# Reshaping a nanobody against a helix-turn-helix protein

The target is a helix-turn-helix domain-containing protein from Micrococcaceae: MLGVNALRTSILRYLALHPEGATSGAIGRDLDVDYRTVWRYLKEIETQGGVTSEQAEGKGQSDRWRVYKLNVDAREEAIQTYLKFLRGS

The starting nanobody, numbered sequentially along its chain: QVQLQESGGGLVQAGGSLRLTCALSERISSSWIMGWFRQPPGKEREFVAVLFEFLSLIHYTDSVKGRFTISRDNAENTLYLQMNSLKTEDTAVYYCAALKFRPGGGDSSPIYWGQGTQVTVSS

Backbone model:
């Protein structure tokens, strides 16, 4: 049985509290979760449009330096769509 | 294009339990809004429960809160409704519903509906 994934929720809440963004390493350290696990969730969430990322300036192409942020516009779109669904029309 | 197929309905005594299953024809993701509605005899279809992982949301209509649990299984590509402590008022045709949410892709898809499964709760 799966409802809402607890780690996914924790990562998104973390990013909501850190509008400047965070790397998978920073999130992993603060949530006490292996950064590679955090990275897999972030990659999936980004593919789905829930977060955006950019490479840190001057740091090469390693994923450890990518900075992730909530996609605020997508979140607002999602809320409006959810309300439409609840009405069943 | 998305096909939804409900199963698990039937006749049950008040106080009993049923688990409804909804099989979806496409792979589900966190972007899908999925839920259950029901249509009691002689009444309009009404909202029961919804799961929307993109927003980390689960919501239930008040009359079923604490008795019904919505969940999904990504490996099985299915949505469930566990219904406990059933009451005669829960008698209805139950419908699975889904909507694909696509950020930045314009409006969402339409709501896709299953054909419904009858749940009858006898006293």
């Amino acid at each position: 049985m799966l409802g809402v994934n607890a780690l996914r929720t924790s990562i998104l809440r973390y990013l909501a509290l850190h509008p400047e963004g965070a790397t998978s390493g920073a999130i992993g350290r603060d949530l006490d979760v292996d950064y590679r696990t955090v990275w897999r969730y972030l990659k999936e969430i980004e593919t789905q449009g829930g977060v955006t990322s950019e490479q840190a300036e001057g740091k090469g192409q390693s994923d450890r330096w990518r900075v992730y942020k909530l996609n605020v516009d997508a979140r607002e779109e999602a809320i409006q769509t959810y309300l439409k669904f609840l009405r069943g029309s | 294009q998305v096909q939804l197929q409900e199963s698990g309905g039937g006749l049950v005594q008040a106080g009993g339990s049923l688990r409804l299953t909804c099989a979806l024809s496409e792979r589900i993701s966190s972007s899908w809004i999925m839920g259950w509605f029901r249509q009691p005899p002689g009444k309009e279809r009404e909202f029961v429960a919804v799961l929307f992982e993109f927003l980390s949301l689960i919501h239930y209509t008040d009359s079923v809160k604490g008795r019904f649990t919505i969940s999904r299984d990504n490996a099985e590509n299915t949505l469930y409704l566990q219904m406990n402590s059933l009451k005669t008022e829960d008698t209805a045709v139950y419908y699975c519903a889904a909507l694909k949410f696509r950020p930045g892709g314009g409006d969402s898809s339409p709501i896709y509906w299953g054909q419904g499964t009858q749940v009858t709760v006898s006293s």

All structures and effects on binding described here are computed rather than measured, so they may be mistaken.

## The CDR loops along the target's helices

The first variant combines S56G in CDR2 with F101Y in CDR3 and is predicted to bind worse than the starting design, our initial reference. Tyr101 keeps the ring's packing and adds hydrogen bonds to the target's Glu77 and the backbone of Ala74 and Ala78. Gly56 hydrogen-bonds to target Thr9 through its backbone but loses serine's packing there. The added bonds do not appear to compensate.

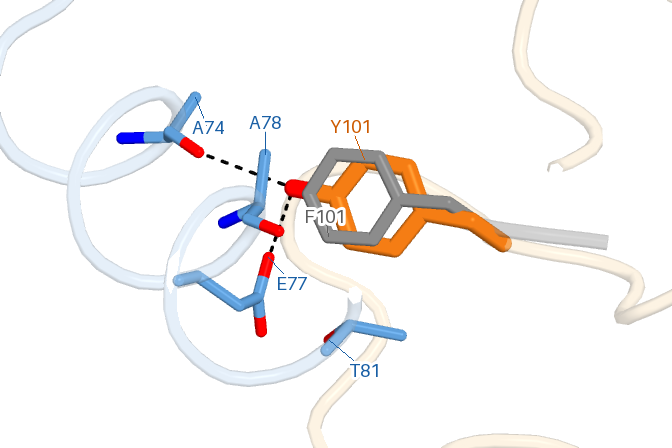
F101Y beside target Ala74, Glu77, Ala78 and Thr81, with the old side chain gray, the new one orange and target residues blue. Dashes in these pictures mark polar contacts in a single prediction; a bond that most other predictions lack is treated as absent in the text.

Pairing E53K in CDR2 with I111L in CDR3 is disfavored by the calculation. Lys53 retains the contacts with target Arg8 and adds a salt bridge to Glu44, while Leu111 stays against target Phe85 and Gly88 but leaves Ser89. A salt bridge need not help, since both charges must give up some water to form it.

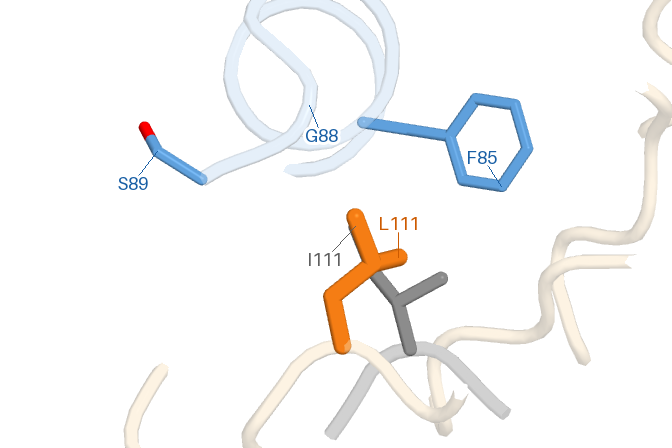
I111L beside target Phe85, Gly88 and Ser89.

With I33F in CDR1 and L55D in CDR2, the predicted effect is strongly negative. Leu55 lies against target Arg75, Ala78 and Ile79, whereas Asp55 offers only a salt bridge to Arg75. Phe33 reaches target Tyr82, but the binder's Val50 and Phe52 lose that ring. Both lost nonpolar packing and crowding around Tyr82 could contribute.

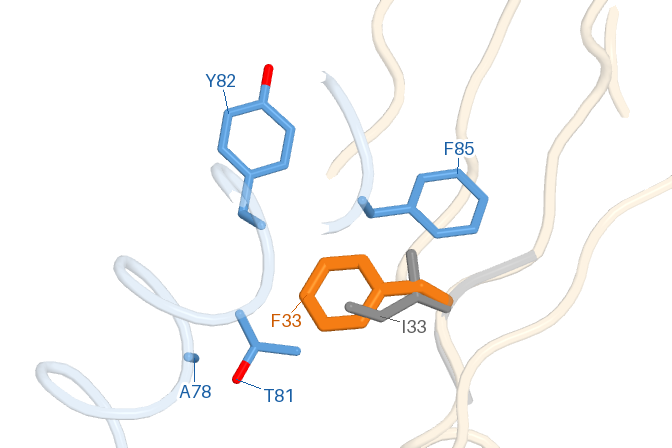
I33F among target Ala78, Thr81, Tyr82 and Phe85.

Two CDR3 changes, F101L and I111F, give a variant predicted to bind worse. The smaller Leu101 keeps target Glu77 and Ala78 but no longer covers Thr81. Phe111 adds target Lys84 to its neighbors, while binder Val50 loses target Tyr82 and Leu86. The added packing may be worth less than what is surrendered.

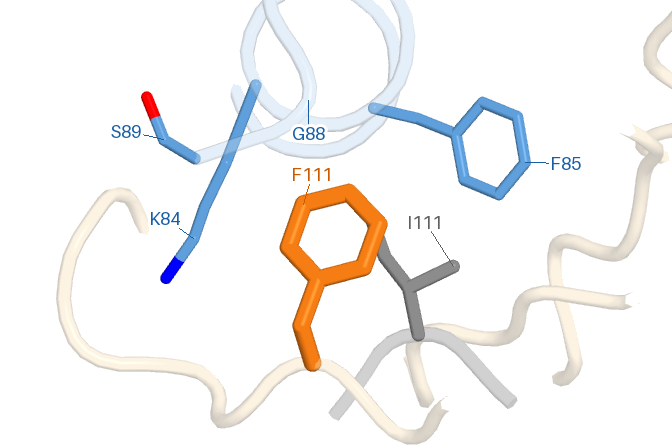
I111F beside target Lys84, Phe85, Gly88 and Ser89.

S30E in CDR1 together with F54W in CDR2 is favored by the calculation. Trp54 preserves phenylalanine's contacts with target Gly49, Gly50, Ala74 and Ala78, extends to Arg75 and hydrogen-bonds to the Gln48 backbone. A broader ring carrying an NH donor plausibly suits this surface. Glu30, like serine, bonds to target Gln48, although it sits near the like charge of Glu44. Neither change is tested alone, and both enter the new reference.

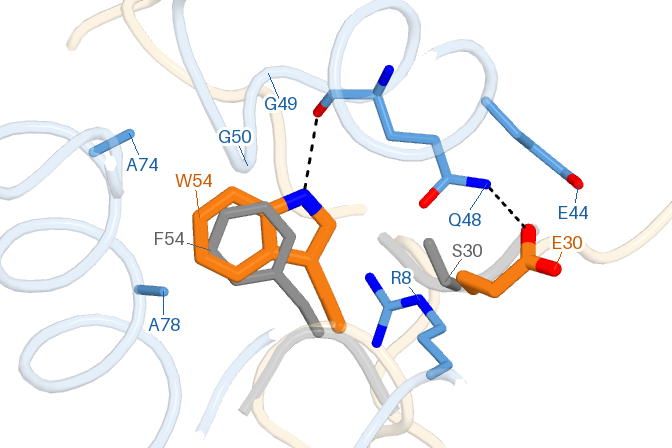
F54W and S30E with target Arg8, Glu44, Gln48, Gly49, Gly50, Ala74 and Ala78.

## CDR2 and the surface around target Tyr82

The variant carrying F52R in CDR2 and A98Q in CDR3 is strongly disfavored by the calculation. In the reference, Phe52 rests on target Ala78 and Tyr82, and Ala98 only grazes target Phe85. The variant cannot be placed reliably on the target, so its contacts are unknown. Putting a charge on a nonpolar patch is one possible cause.

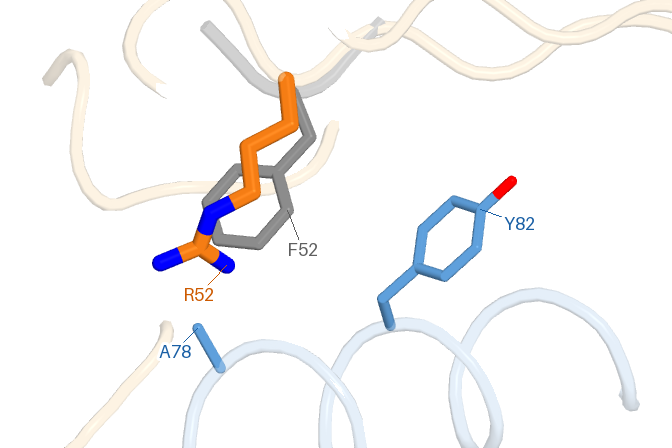
F52R near target Ala78 and Tyr82, with the variant overlaid on the reference's pose.

For V50F and L57F, both in CDR2, the predicted effect is negative. Phe50 keeps valine's contacts with target Tyr82 and Phe85 but misses Leu86, and Phe57 meets only Tyr82, as leucine does. Elsewhere, binder Glu53 and Arg72 lose their hydrogen bonds to the backbone of target Asn5 and Leu2. The extra bulk may shift the binder on the target.

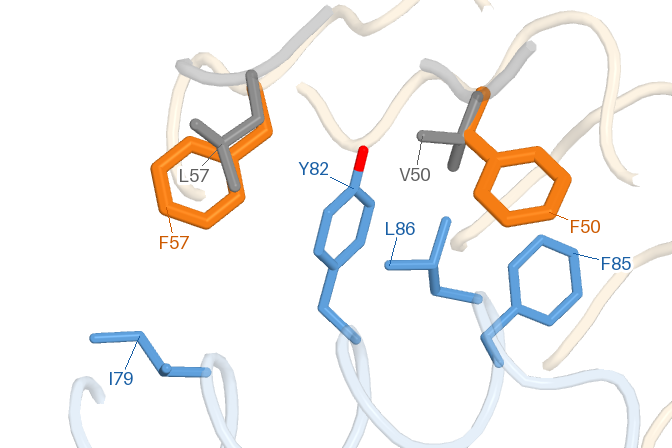
V50F and L57F beside target Ile79, Tyr82, Phe85 and Leu86.

A variant with I33V in CDR1 and F52Y in CDR2 is predicted to bind much worse. Val33, one carbon shorter than isoleucine, keeps target Phe85 but loses Thr81. Tyr52 has the same partners as phenylalanine, with no hydrogen bond to the target for its hydroxyl. Thinner packing or an unsatisfied polar group could each be costly.

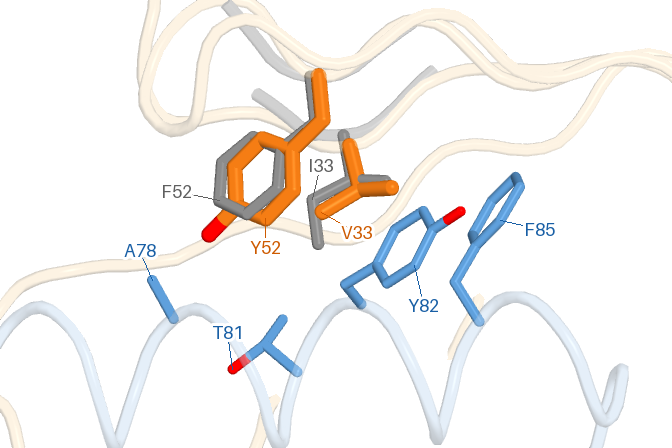
F52Y and I33V among target Ala78, Thr81, Tyr82 and Phe85.

The calculation disfavors V50P in CDR2 combined with S108D in CDR3. Pro50 retains target Tyr82, Phe85 and Leu86, and Asp108 forms a salt bridge with target Lys84 where serine only brushes Thr81. These local contacts do not explain the result. The cost may lie farther away, where binder Glu53 loses target Val4 and Asn5, and binder Arg72 loses target Leu2.

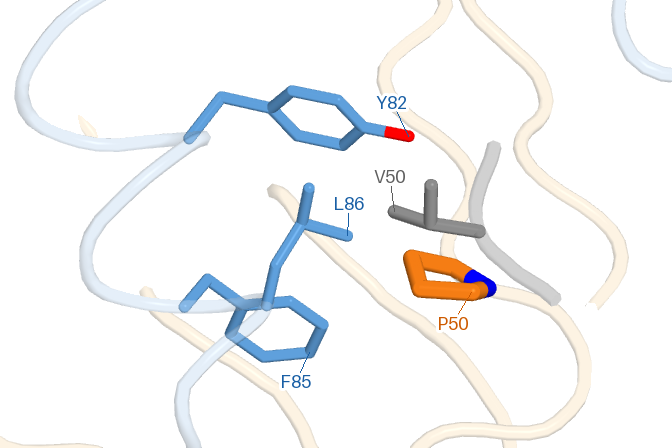
V50P beside target Tyr82, Phe85 and Leu86.

L57F returns alongside its CDR2 neighbor I58R, and the variant is predicted to bind worse. Phe57 again finds no partner beyond target Tyr82. Ile58 sits against target Val4, a natural pairing of nonpolar side chains, while the charged Arg58 hardly reaches it. The hydrogen bonds to target Leu2 and Asn5 also disappear, suggesting a looser fit along the target's N-terminus.

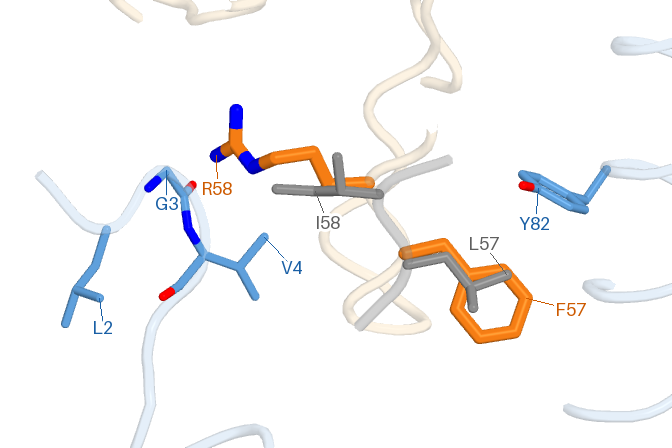
L57F and I58R with target Leu2, Gly3, Val4 and Tyr82.

Making V50I and L55W together in CDR2 has a strongly negative predicted effect. Ile50 has the same target neighbors as valine. Trp55 keeps target Ile79 and gains Tyr82, but gives up leucine's contacts with Arg75 and Ala78. The large, flat ring may be unable to settle where leucine fits.

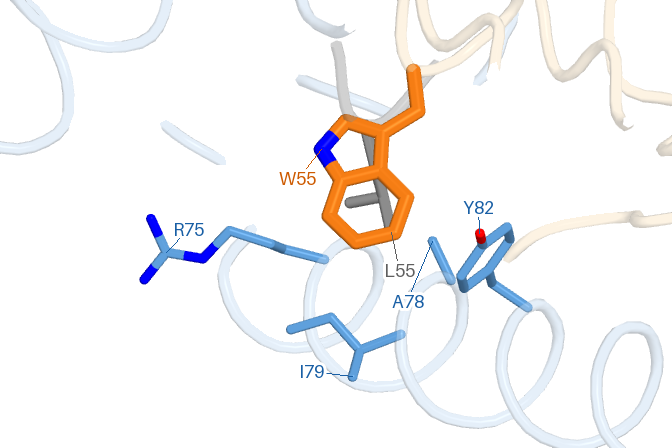
L55W among target Arg75, Ala78, Ile79 and Tyr82.

With the CDR2 changes F52H and L55I, the nanobody is predicted to bind far worse. His52 stays on target Tyr82 but trades packing against Ala78 for a hydrogen bond to its backbone. Ile55 loses leucine's close contacts and only skims target Arg8 and Ala78. Isoleucine branches nearer the backbone than leucine, so shape may matter here as much as nonpolar character.

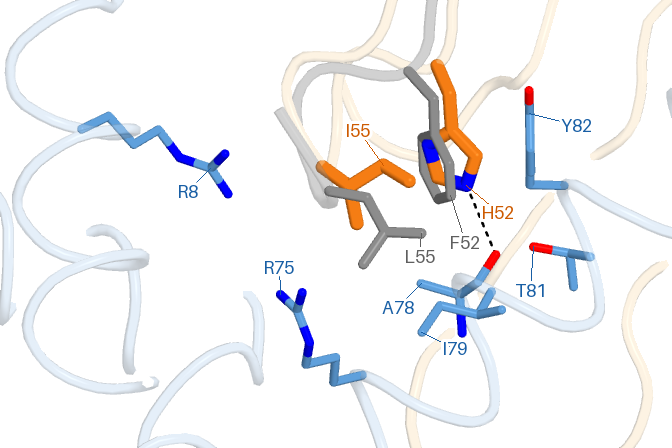
F52H and L55I with target Arg8, Arg75, Ala78, Ile79, Thr81 and Tyr82.

## CDR1 and CDR3 at the edges of the site

E30K in CDR1 with R102Y in CDR3 is disfavored by the calculation. Lys30 removes the like-charge pairing with target Glu44, but merely rests against Gln48 where glutamate forms a hydrogen bond. Position 102 stays at the fringe of target Glu77 with either side chain. Losing the bond to Gln48, along with those to target Leu2 and Asn5, may outweigh any relief from repulsion.

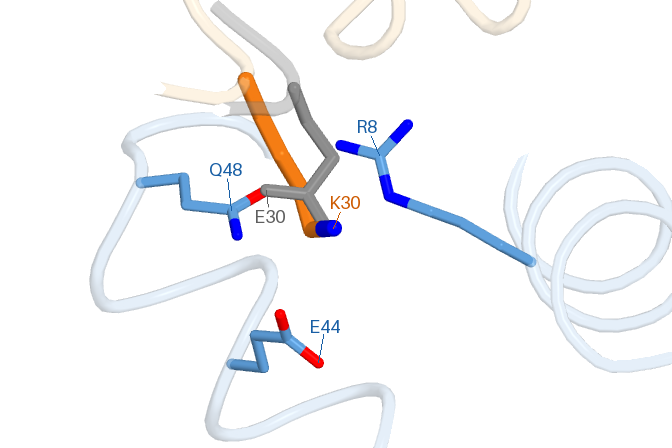
E30K near target Arg8, Glu44 and Gln48.

The predicted effect of P103V and I111L, both in CDR3, is about neutral. Val103 keeps proline's contact with target Gly49 and adds Ala74, while Leu111 again retains target Phe85 and Gly88 but leaves Ser89. A small gain and loss may cancel, or neither may matter much. The reference stays as it is.

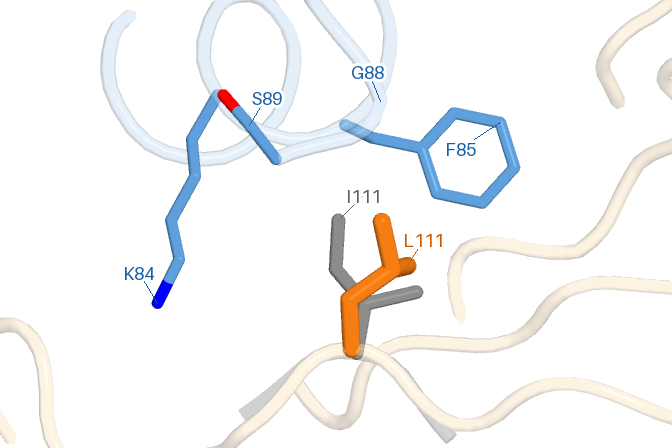
I111L beside target Lys84, Phe85, Gly88 and Ser89.

## The target helix from Glu77 to Leu86

Combining L51I and F52L in CDR2 gives a variant predicted to bind much worse. Ile51 loses leucine's faint contact with target Leu2 and Gly3, and Leu52 reaches target Tyr82 but not Ala78. Neighboring binder Glu53 also loses its hydrogen bonds to target Asn5 and Arg8. Every variant replacing Phe52 fares badly, which suggests that a plain aromatic ring fits best, although each carries a second change.

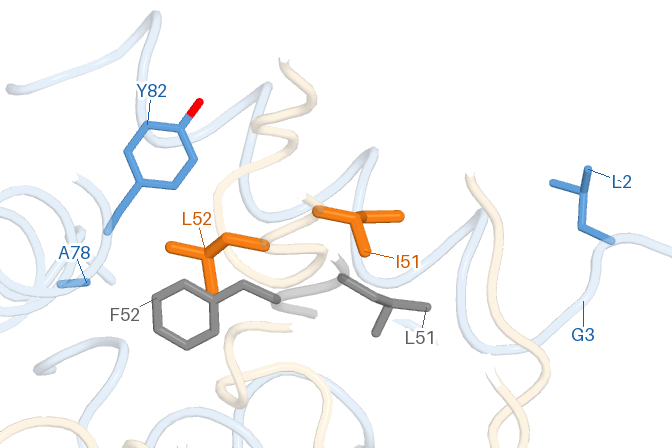
F52L and L51I with target Leu2, Gly3, Ala78 and Tyr82.

For G35I in CDR1 and A97P in CDR3, the predicted effect is positive. Gly35, having no side chain, scarcely meets target Phe85, whereas Ile35 lies against Tyr82, Phe85 and Leu86. Pro97 keeps alanine's contact with Phe85, while binder Phe37 and Val50 lose theirs. Isoleucine plausibly fills a gap over this nonpolar patch, and proline may stiffen the base of CDR3. Their contributions cannot be separated, and both join the reference.

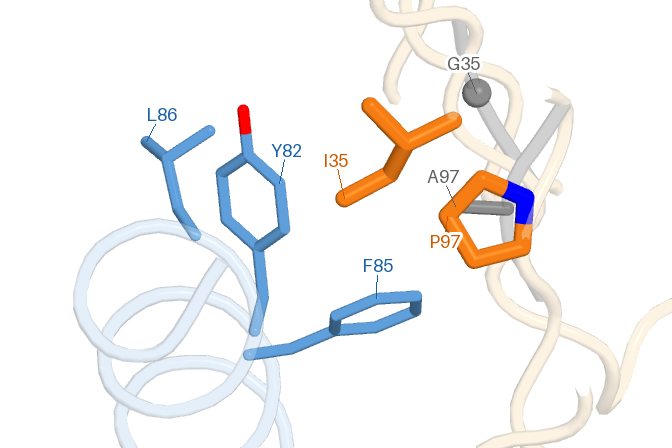
G35I and A97P beside target Tyr82, Phe85 and Leu86.

Changing the same positions with I35L and P97A is strongly disfavored by the calculation. Leu35 keeps only target Phe85, losing Tyr82 and Leu86, and Ala97 now hardly reaches Phe85. Binder Ile33 and Leu99 also come away from target Thr81. Isoleucine's branching may suit the gap better than leucine's, but removing proline could share the blame.

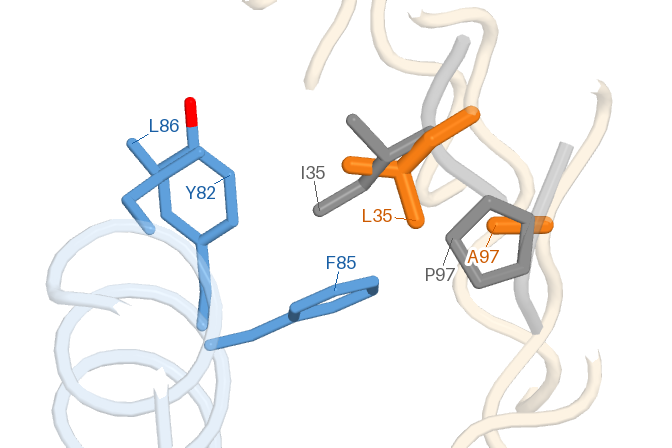
I35L and P97A beside target Tyr82, Phe85 and Leu86.

The variant with V50I in CDR2 and P97F in CDR3 is predicted to bind far worse. Ile50 adds target Phe85 to valine's contact with Tyr82, and Phe97 meets Phe85 as proline does. Meanwhile, binder Ile33 and Ile35 both lose target Tyr82. The patch may already be full, so that larger side chains displace their neighbors.

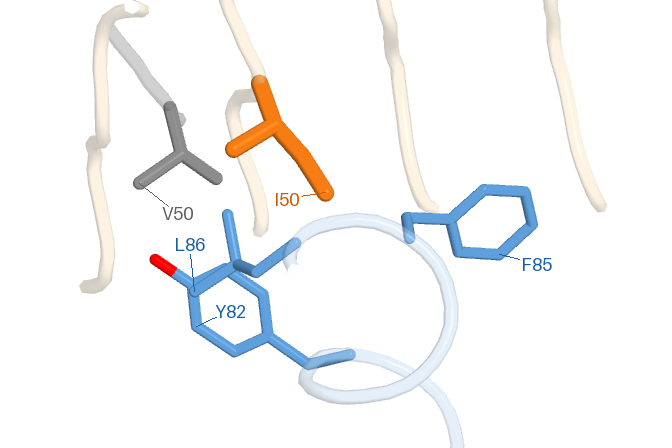
V50I beside target Tyr82, Phe85 and Leu86.

G105A and G106R in CDR3 leave predicted binding about the same. Both glycines only graze target Glu77; Ala105 does likewise, and Arg106 finds no lasting partner despite its opposite charge. Binder Pro103 loses target Ala74, and binder Asp107 loses its salt bridge to target Lys84, with little apparent cost. Neither change is kept.

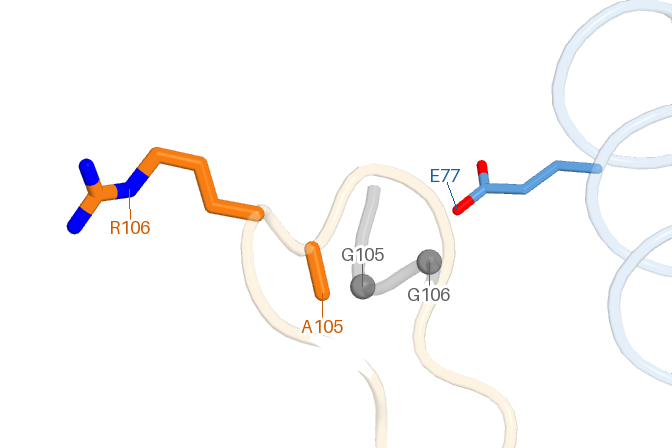
G105A and G106R near target Glu77.

## The interface as a whole

The best design carries S30E, G35I, F54W and A97P. It is predicted to bind far better than the start, and its interface is modelled with confidence.

Its sequence is: QVQLQESGGGLVQAGGSLRLTCALSERISESWIMIWFRQPPGKEREFVAVLFEWLSLIHYTDSVKGRFTISRDNAENTLYLQMNSLKTEDTAVYYCPALKFRPGGGDSSPIYWGQGTQVTVSS

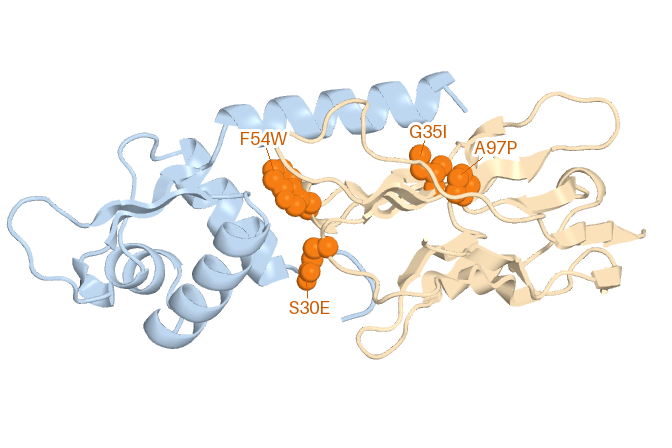
The final complex, with the target pale blue, the binder pale orange and the side chains changed by S30E, G35I, F54W and A97P as orange spheres.

The predictions favor a binder that covers the helical face formed by target Ala78, Thr81, Tyr82, Phe85 and Leu86 with closely fitting nonpolar side chains. In this nanobody, that means isoleucine at 33 and 35, a compact valine at 50, phenylalanine at 52 and 101, leucine at 55 and 57, and proline at 97. Around that core, the favored design has Trp54 packing beside the target's Gly49 loop, a hydrogen-bonding side chain at 30 for target Gln48, and Ser56, Ile58 and the Arg72 backbone along the target's N-terminal segment.

The calculations argue against polar or charged replacements at binder positions 52 and 55, extra bulk at 50, and trading nonpolar packing for a salt bridge. Even exchanges of leucine and isoleucine deserve caution at 35 and 55, while positions 103, 105 and 106 appear more tolerant. Because the changes are all tested in pairs, each preference at a single position remains an inference.